# Designing a minibinder for an IraD/Gp25-like protein

The target is an IraD/Gp25-like domain-containing protein from Pseudomonadota.

Target sequence: MTLGMNVTTGTAIADLEDHVRQSIADIITTPIGSRVMRREYGSLVPDLIDQPLNRTTVLRLYAATAAAIMRWEPRVKIAGIQMGFNAPAGATVEVKCSLLDADLTITVPVGSTA

Starting binder sequence: SRRLRRLQRIIRENLDRLLNLAKPGVRKLVLAELAAAGLAGDEAAFERAYAAGMEEFREITGDTIMELYGPDLAEAEAEAQ

This is the structural model for those sequences.
Amino acid sequence: MTLGMNVTTGTAIADLEDHVRQSIADIITTPIGSRVMRREYGSLVPDLIDQPLNRTTVLRLYAATAAAIMRWEPRVKIAGIQMGFNAPAGATVEVKCSLLDADLTITVPVGSTA
Amino acid sequence: SRRLRRLQRIIRENLDRLLNLAKPGVRKLVLAELAAAGLAGDEAAFERAYAAGMEEFREITGDTIMELYGPDLAEAEAEAQ
């Protein structure tokens, strides 16, 4: 498989975006209190996704996602968040944001419905 | 006590930012609910549902922020005593 190797300029930009995508995914999927050296790091999303799907849980997921990203990934400006619930594939969080005037859309799998 | 006041200010600012950020998302949620109920385009139904949705989101966001910053607040409060 040949990955499209970046031209010099494209490599630097793609690397930054990839790091930010990974950072956001890591924030959302890391339960608060699960890291030994940084126990405040993460989000409430893993704890919330196990709860019954209703309007209140959707709003809680929205707030938890936005608050955690605002605290732990300040390089982005959040433009929107959307939840997806697809049985049996599970749940996803879609984050739309901007990074250095570039628009990013990150889709993060956050759990599976049982 | 200076650390405690700083944390309280940060919490208030994050709440305000989250409430402003959430307006398009709550609007989309309310519009989807109205469409599913056969009330698409009903402006009065939208105004009531949007107001109710924003109030519910404000309460939830306050709780979420307090959980996120709770350990820091407890530590700062203990330090002030």

However plausible they seem, the structures and binding effects described here are computed predictions, not measurements.

## 1. R17->E

Q: With the starting binder as our reference, what does reversing a charge in its first helix, R17->E, do?

A: The mutation is predicted to be neutral. R17 has no steady partner in this reference, whereas E17 touches target M70 and forms a salt bridge with target K77. Meanwhile binder L68 loses contact with target R71, which may offset the gain. R17 stays.

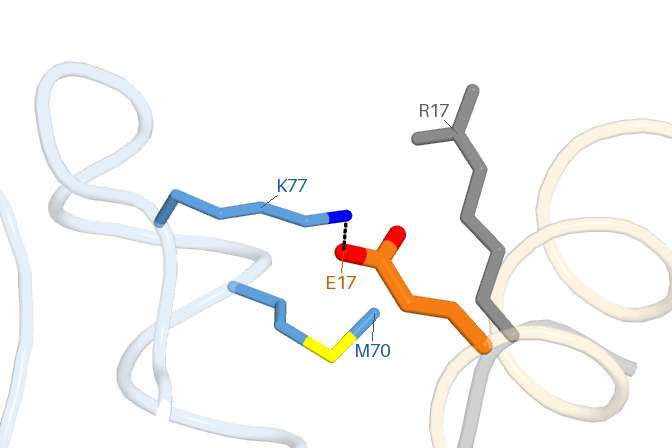
R17->E beside target M70 and K77, with the old side chain gray, the new one orange and target residues blue. These views use one predicted model apiece and draw its polar contacts as dashes; only those that persist from model to model count as bonds in the text.

## 2. E56->H

Q: What about E56->H, in the binder's second helix?

A: This variant is predicted to bind more weakly. E56 forms a salt bridge with target R55, hydrogen-bonds to target T56 and rests against target L59. The histidine variant cannot be placed reliably, so blaming the lost negative charge is an inference. We keep E56.

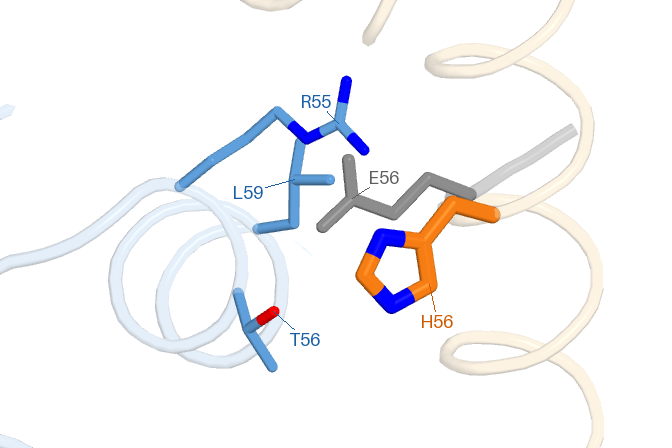
E56->H with target R55, T56 and L59.

## 3. E56->Y

Q: How does tyrosine fare there, in E56->Y?

A: It is expected to reduce affinity too, and again no trustworthy pose emerges. Tyrosine can form hydrogen bonds, but it lacks the charge that complements target R55. The reference stands.

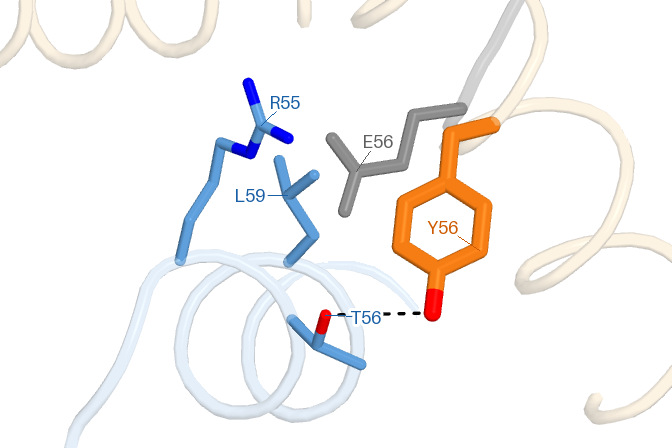
E56->Y near target R55, T56 and L59.

## 4. F57->M

Q: Next door, F57->M trades a rigid ring for a flexible chain. What follows?

A: The mutation is predicted to be beneficial, and this variant becomes the reference. F57 touches target L59, Y62 and A63; M57 keeps L59 and A63. Binder L18 gains target A63, while binder E33 and L68 lose their packing against target R55 and R71, respectively. Methionine may fit this nonpolar patch more comfortably, though the contacts alone do not explain the gain.

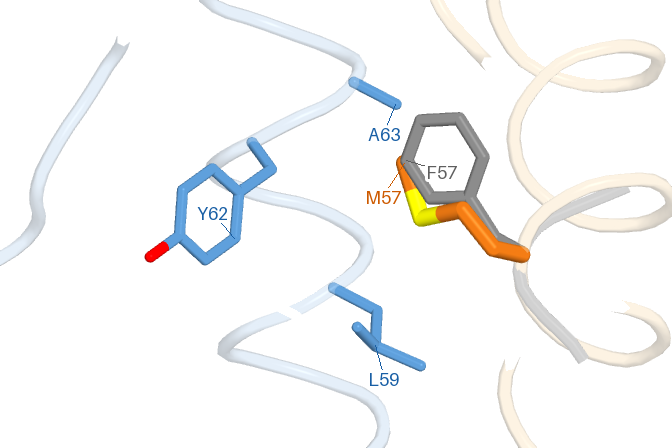
F57->M with target L59, Y62 and A63.

## 5. E56->Y alongside M57

Q: With M57 now in the binder, what do you expect from E56->Y?

A: It is predicted to be strongly deleterious and is set aside. The binding geometry is again uncertain, but weaker predictions in both backgrounds suggest that glutamate's polar bonds to target R55 and T56 help anchor the binder.

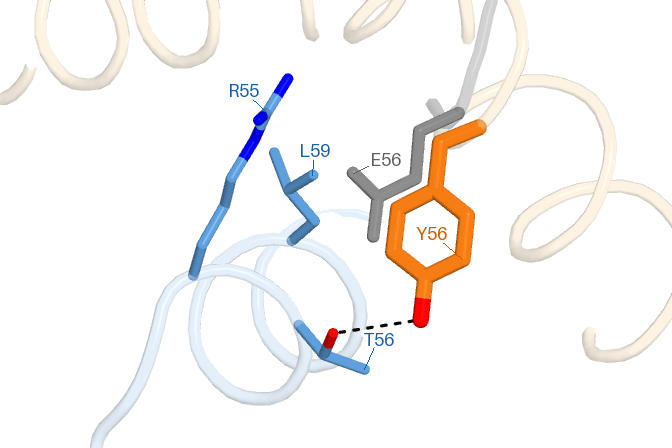
E56->Y in the M57 background, with target R55, T56 and L59.

## 6. E33->Y

Q: What does the same exchange do in the first helix, as E33->Y?

A: Weaker binding is predicted, so E33 remains. Its salt bridge to target R55 disappears, and Y33 finds no lasting partner. Binder M57 and L68 regain target Y62 and R71, respectively, apparently without making up for the lost charge pair.

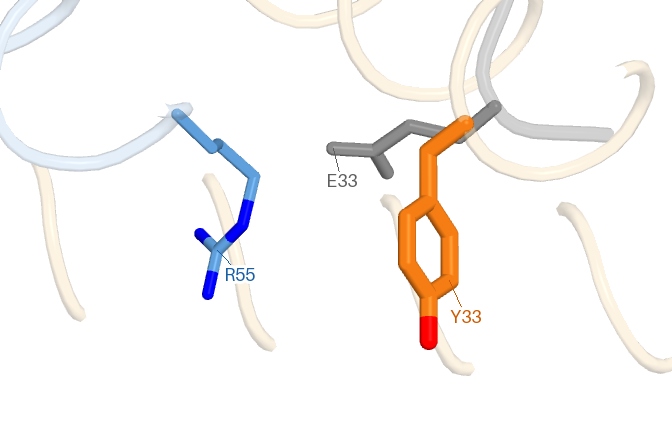
E33->Y beside target R55.

## 7. G25->L

Q: What happens when G25->L adds a side chain to the first helix?

A: The variant is predicted to bind much more tightly and becomes the reference. Glycine only grazes target Y62, while leucine lies against both L59 and Y62 of the target. Binder L21 and A22 now meet Y62 as well, and the L21 backbone hydrogen-bonds to it. Leucine probably fills a hydrophobic gap, and may also steady the helix.

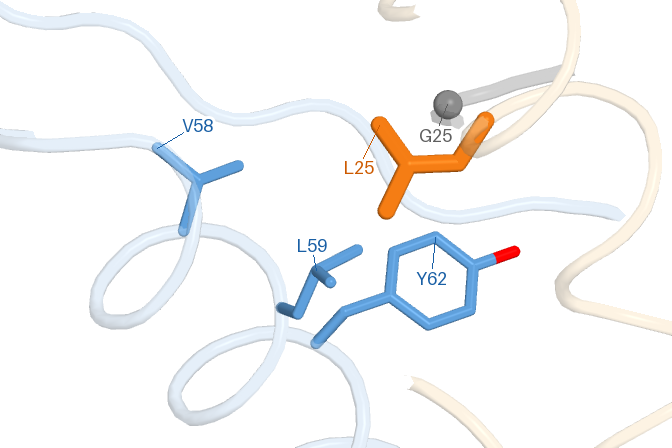
G25->L with target V58, L59 and Y62.

## 8. L18->I and E67->I

Q: How does the binder respond to a mutation in each helix, L18->I and E67->I?

A: Together they are expected to enhance affinity, and both enter the reference. Binder position 18 keeps target A66 and A67 and exchanges target A63 for M70. Binder position 67 touches target L44 before and after, now with a nonpolar side chain. Either could improve hydrophobic packing, but this pair cannot tell us which matters.

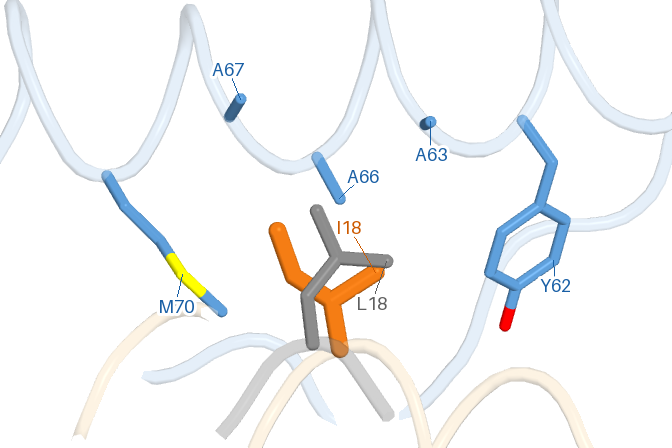
L18->I with target Y62, A63, A66, A67 and M70.

## 9. I60->V

Q: Does trimming a carbon from the second helix with I60->V matter?

A: Predicted affinity is about the same. Valine reaches target L59 and R60 just as isoleucine does, so the extra carbon seems dispensable. The reference retains I60.

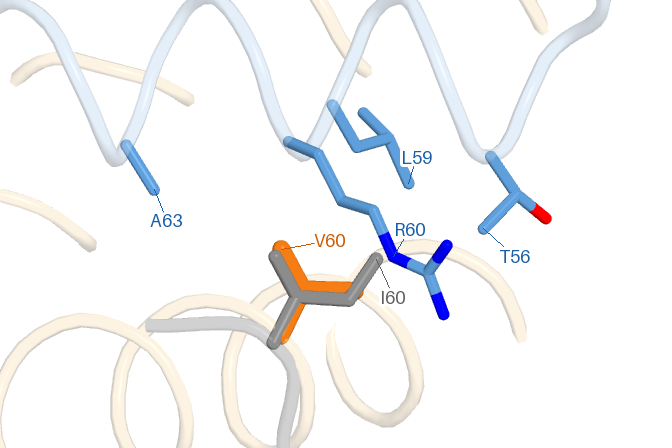
I60->V among target T56, L59, R60 and A63.

## 10. L21->I and V26->A

Q: What do L21->I and V26->A do together in the first helix?

A: They are expected to reduce affinity sharply, and neither is kept. I21 preserves the contacts with target Y62 and I78, including the backbone hydrogen bond, but loses target A79. A26 gives up valine's faint contact with target L59, and binder L68 loses target A68. Altered branching might spoil the fit against the target's strand, or alanine might undersupport the binder's helix; the two effects cannot be separated here.

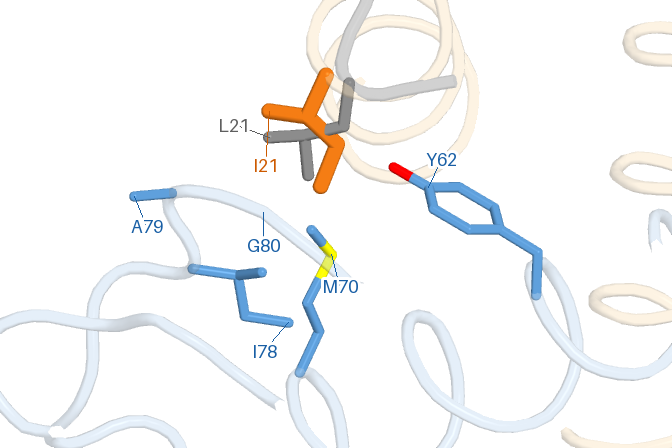
L21->I with target Y62, M70, I78, A79 and G80.

## 11. N14->M

Q: Earlier in that helix, what comes of the more hydrophobic N14->M?

A: The predicted effect is neutral. Methionine keeps asparagine's contact with target M70 and adds target A67, while binder L68 loses target A68. This may be an even trade, and N14 stays.

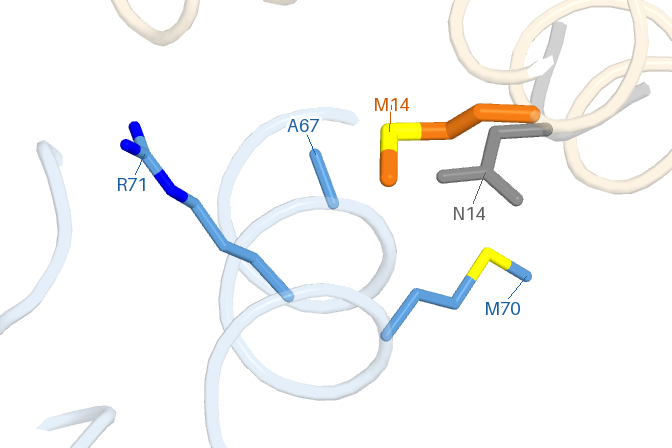
N14->M near target A67, M70 and R71.

## 12. N14->H

Q: And with a polar ring there, N14->H?

A: Little change in affinity is expected, and the reference holds. Histidine meets target M70 as asparagine does, suggesting a position that accepts varied chemistry.

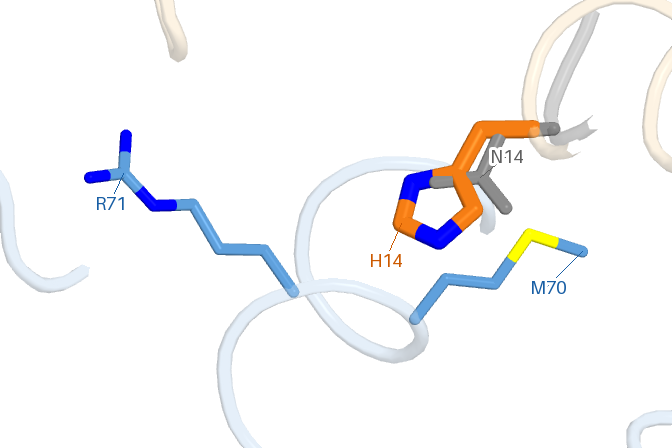
N14->H beside target M70 and R71.

## 13. A22->E and L68->E

Q: Suppose each helix gains a glutamate, through A22->E and L68->E. What then?

A: The variant is predicted to bind far more weakly and is dropped. Where A22 sits against target Y62, E22 only skims target Y62 and A63. E68 keeps target A67 and the backbone hydrogen bond to target R71, but loses target I32 and A68. Binder N14, L25 and M57 also lose target M70, V58 and Y62, respectively. Charge is probably costly on these nonpolar surfaces, though either mutation could be responsible.

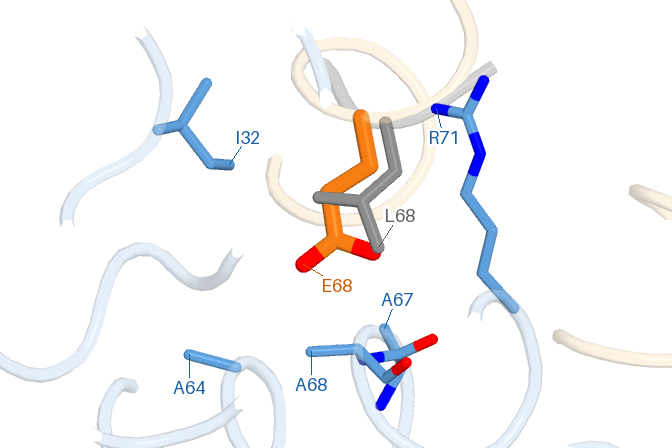
L68->E with target I32, A64, A67, A68 and R71.

## 14. L68->F

Q: What does an aromatic side chain do on its own, in L68->F?

A: It is predicted to be neutral, so L68 remains. Phenylalanine keeps target I32, A67 and A68 and leans on target R71 and W72, but the backbone hydrogen bond to R71 goes. Binder D72 loses both its salt bridge to target R71 and an unfavorable approach to target E40. Gains and losses plausibly cancel.

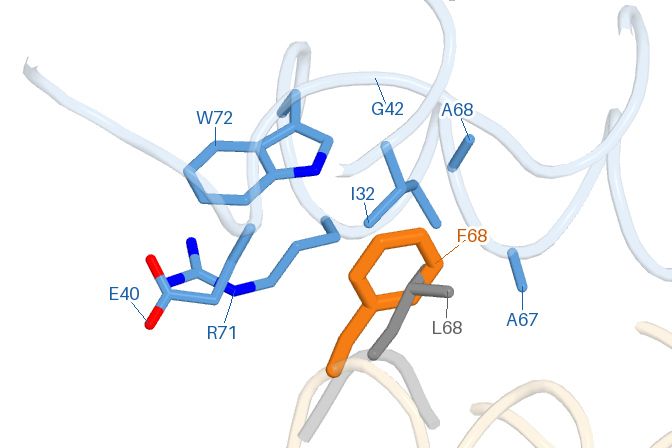
L68->F with target residues including I32, A67, A68, R71 and W72.

## 15. I67->S

Q: How does a small polar residue fare one position earlier, with I67->S?

A: Predicted binding is essentially unchanged, and I67 stays. Serine only brushes target L44, which isoleucine contacts fully, and binder L68 loses target A68. This tolerance hints that L18->I contributes more to the gain in variant 8, without proving it.

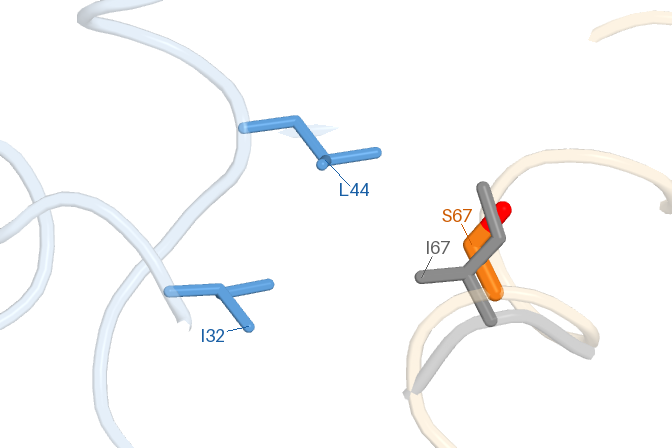
I67->S near target I32 and L44.

## 16. E33->D

Q: What is the effect of shortening an acidic side chain in the first helix, E33->D?

A: The mutation is predicted to be neutral, and E33 is retained. Aspartate preserves the salt bridge to target R55. Set beside E33->Y, this suggests that charge matters more here than length.

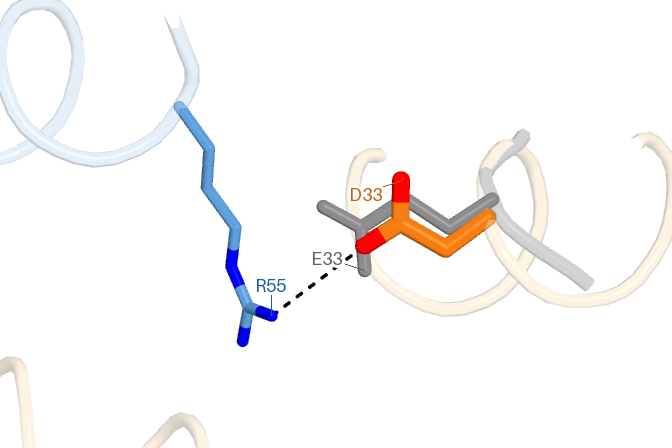
E33->D beside target R55.

## What the target wants from a binder

The best design overall is variant 8, which carries L18->I, G25->L, F57->M and E67->I. It is predicted to bind much more tightly than the start, with a confidently modelled interface.

Final sequence: SRRLRRLQRIIRENLDRILNLAKPLVRKLVLAELAAAGLAGDEAAFERAYAAGMEEMREITGDTIMILYGPDLAEAEAEAQ

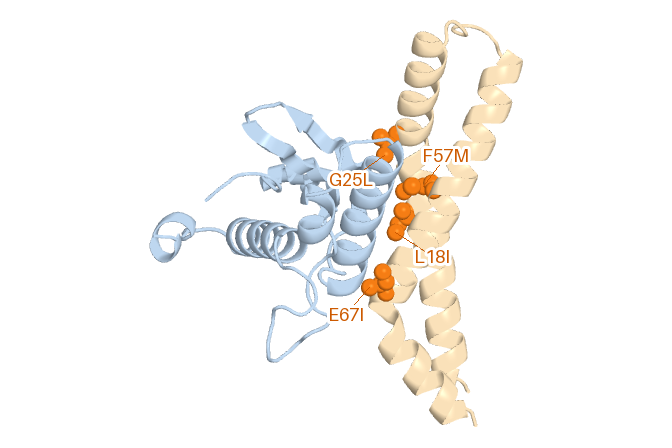
The final complex, with the target pale blue, the binder pale orange and side chains that differ from the start as orange spheres.

The predictions favor nonpolar side chains along the target's helix. Binder L25, the largest gain, covers target V58, L59 and Y62; flexible M57 meets target L59, Y62 and A63; and I18 reaches target A66, A67 and M70. Binder L21 extends this surface to target I78 and A79, while leucine or phenylalanine at binder position 68 covers target I32, A67 and A68.

They also favor acidic partners for target R55: glutamate at binder position 56, and glutamate or aspartate at 33. Binder positions 14, 17, 60 and 67 tolerate the single mutations tried, and extra contacts there bring no predicted benefit.

The predictions argue against aromatic replacements for those acids and against glycine at binder position 25. They also disfavor L21->I with V26->A, and A22->E with L68->E, although that evidence applies only to the pairs.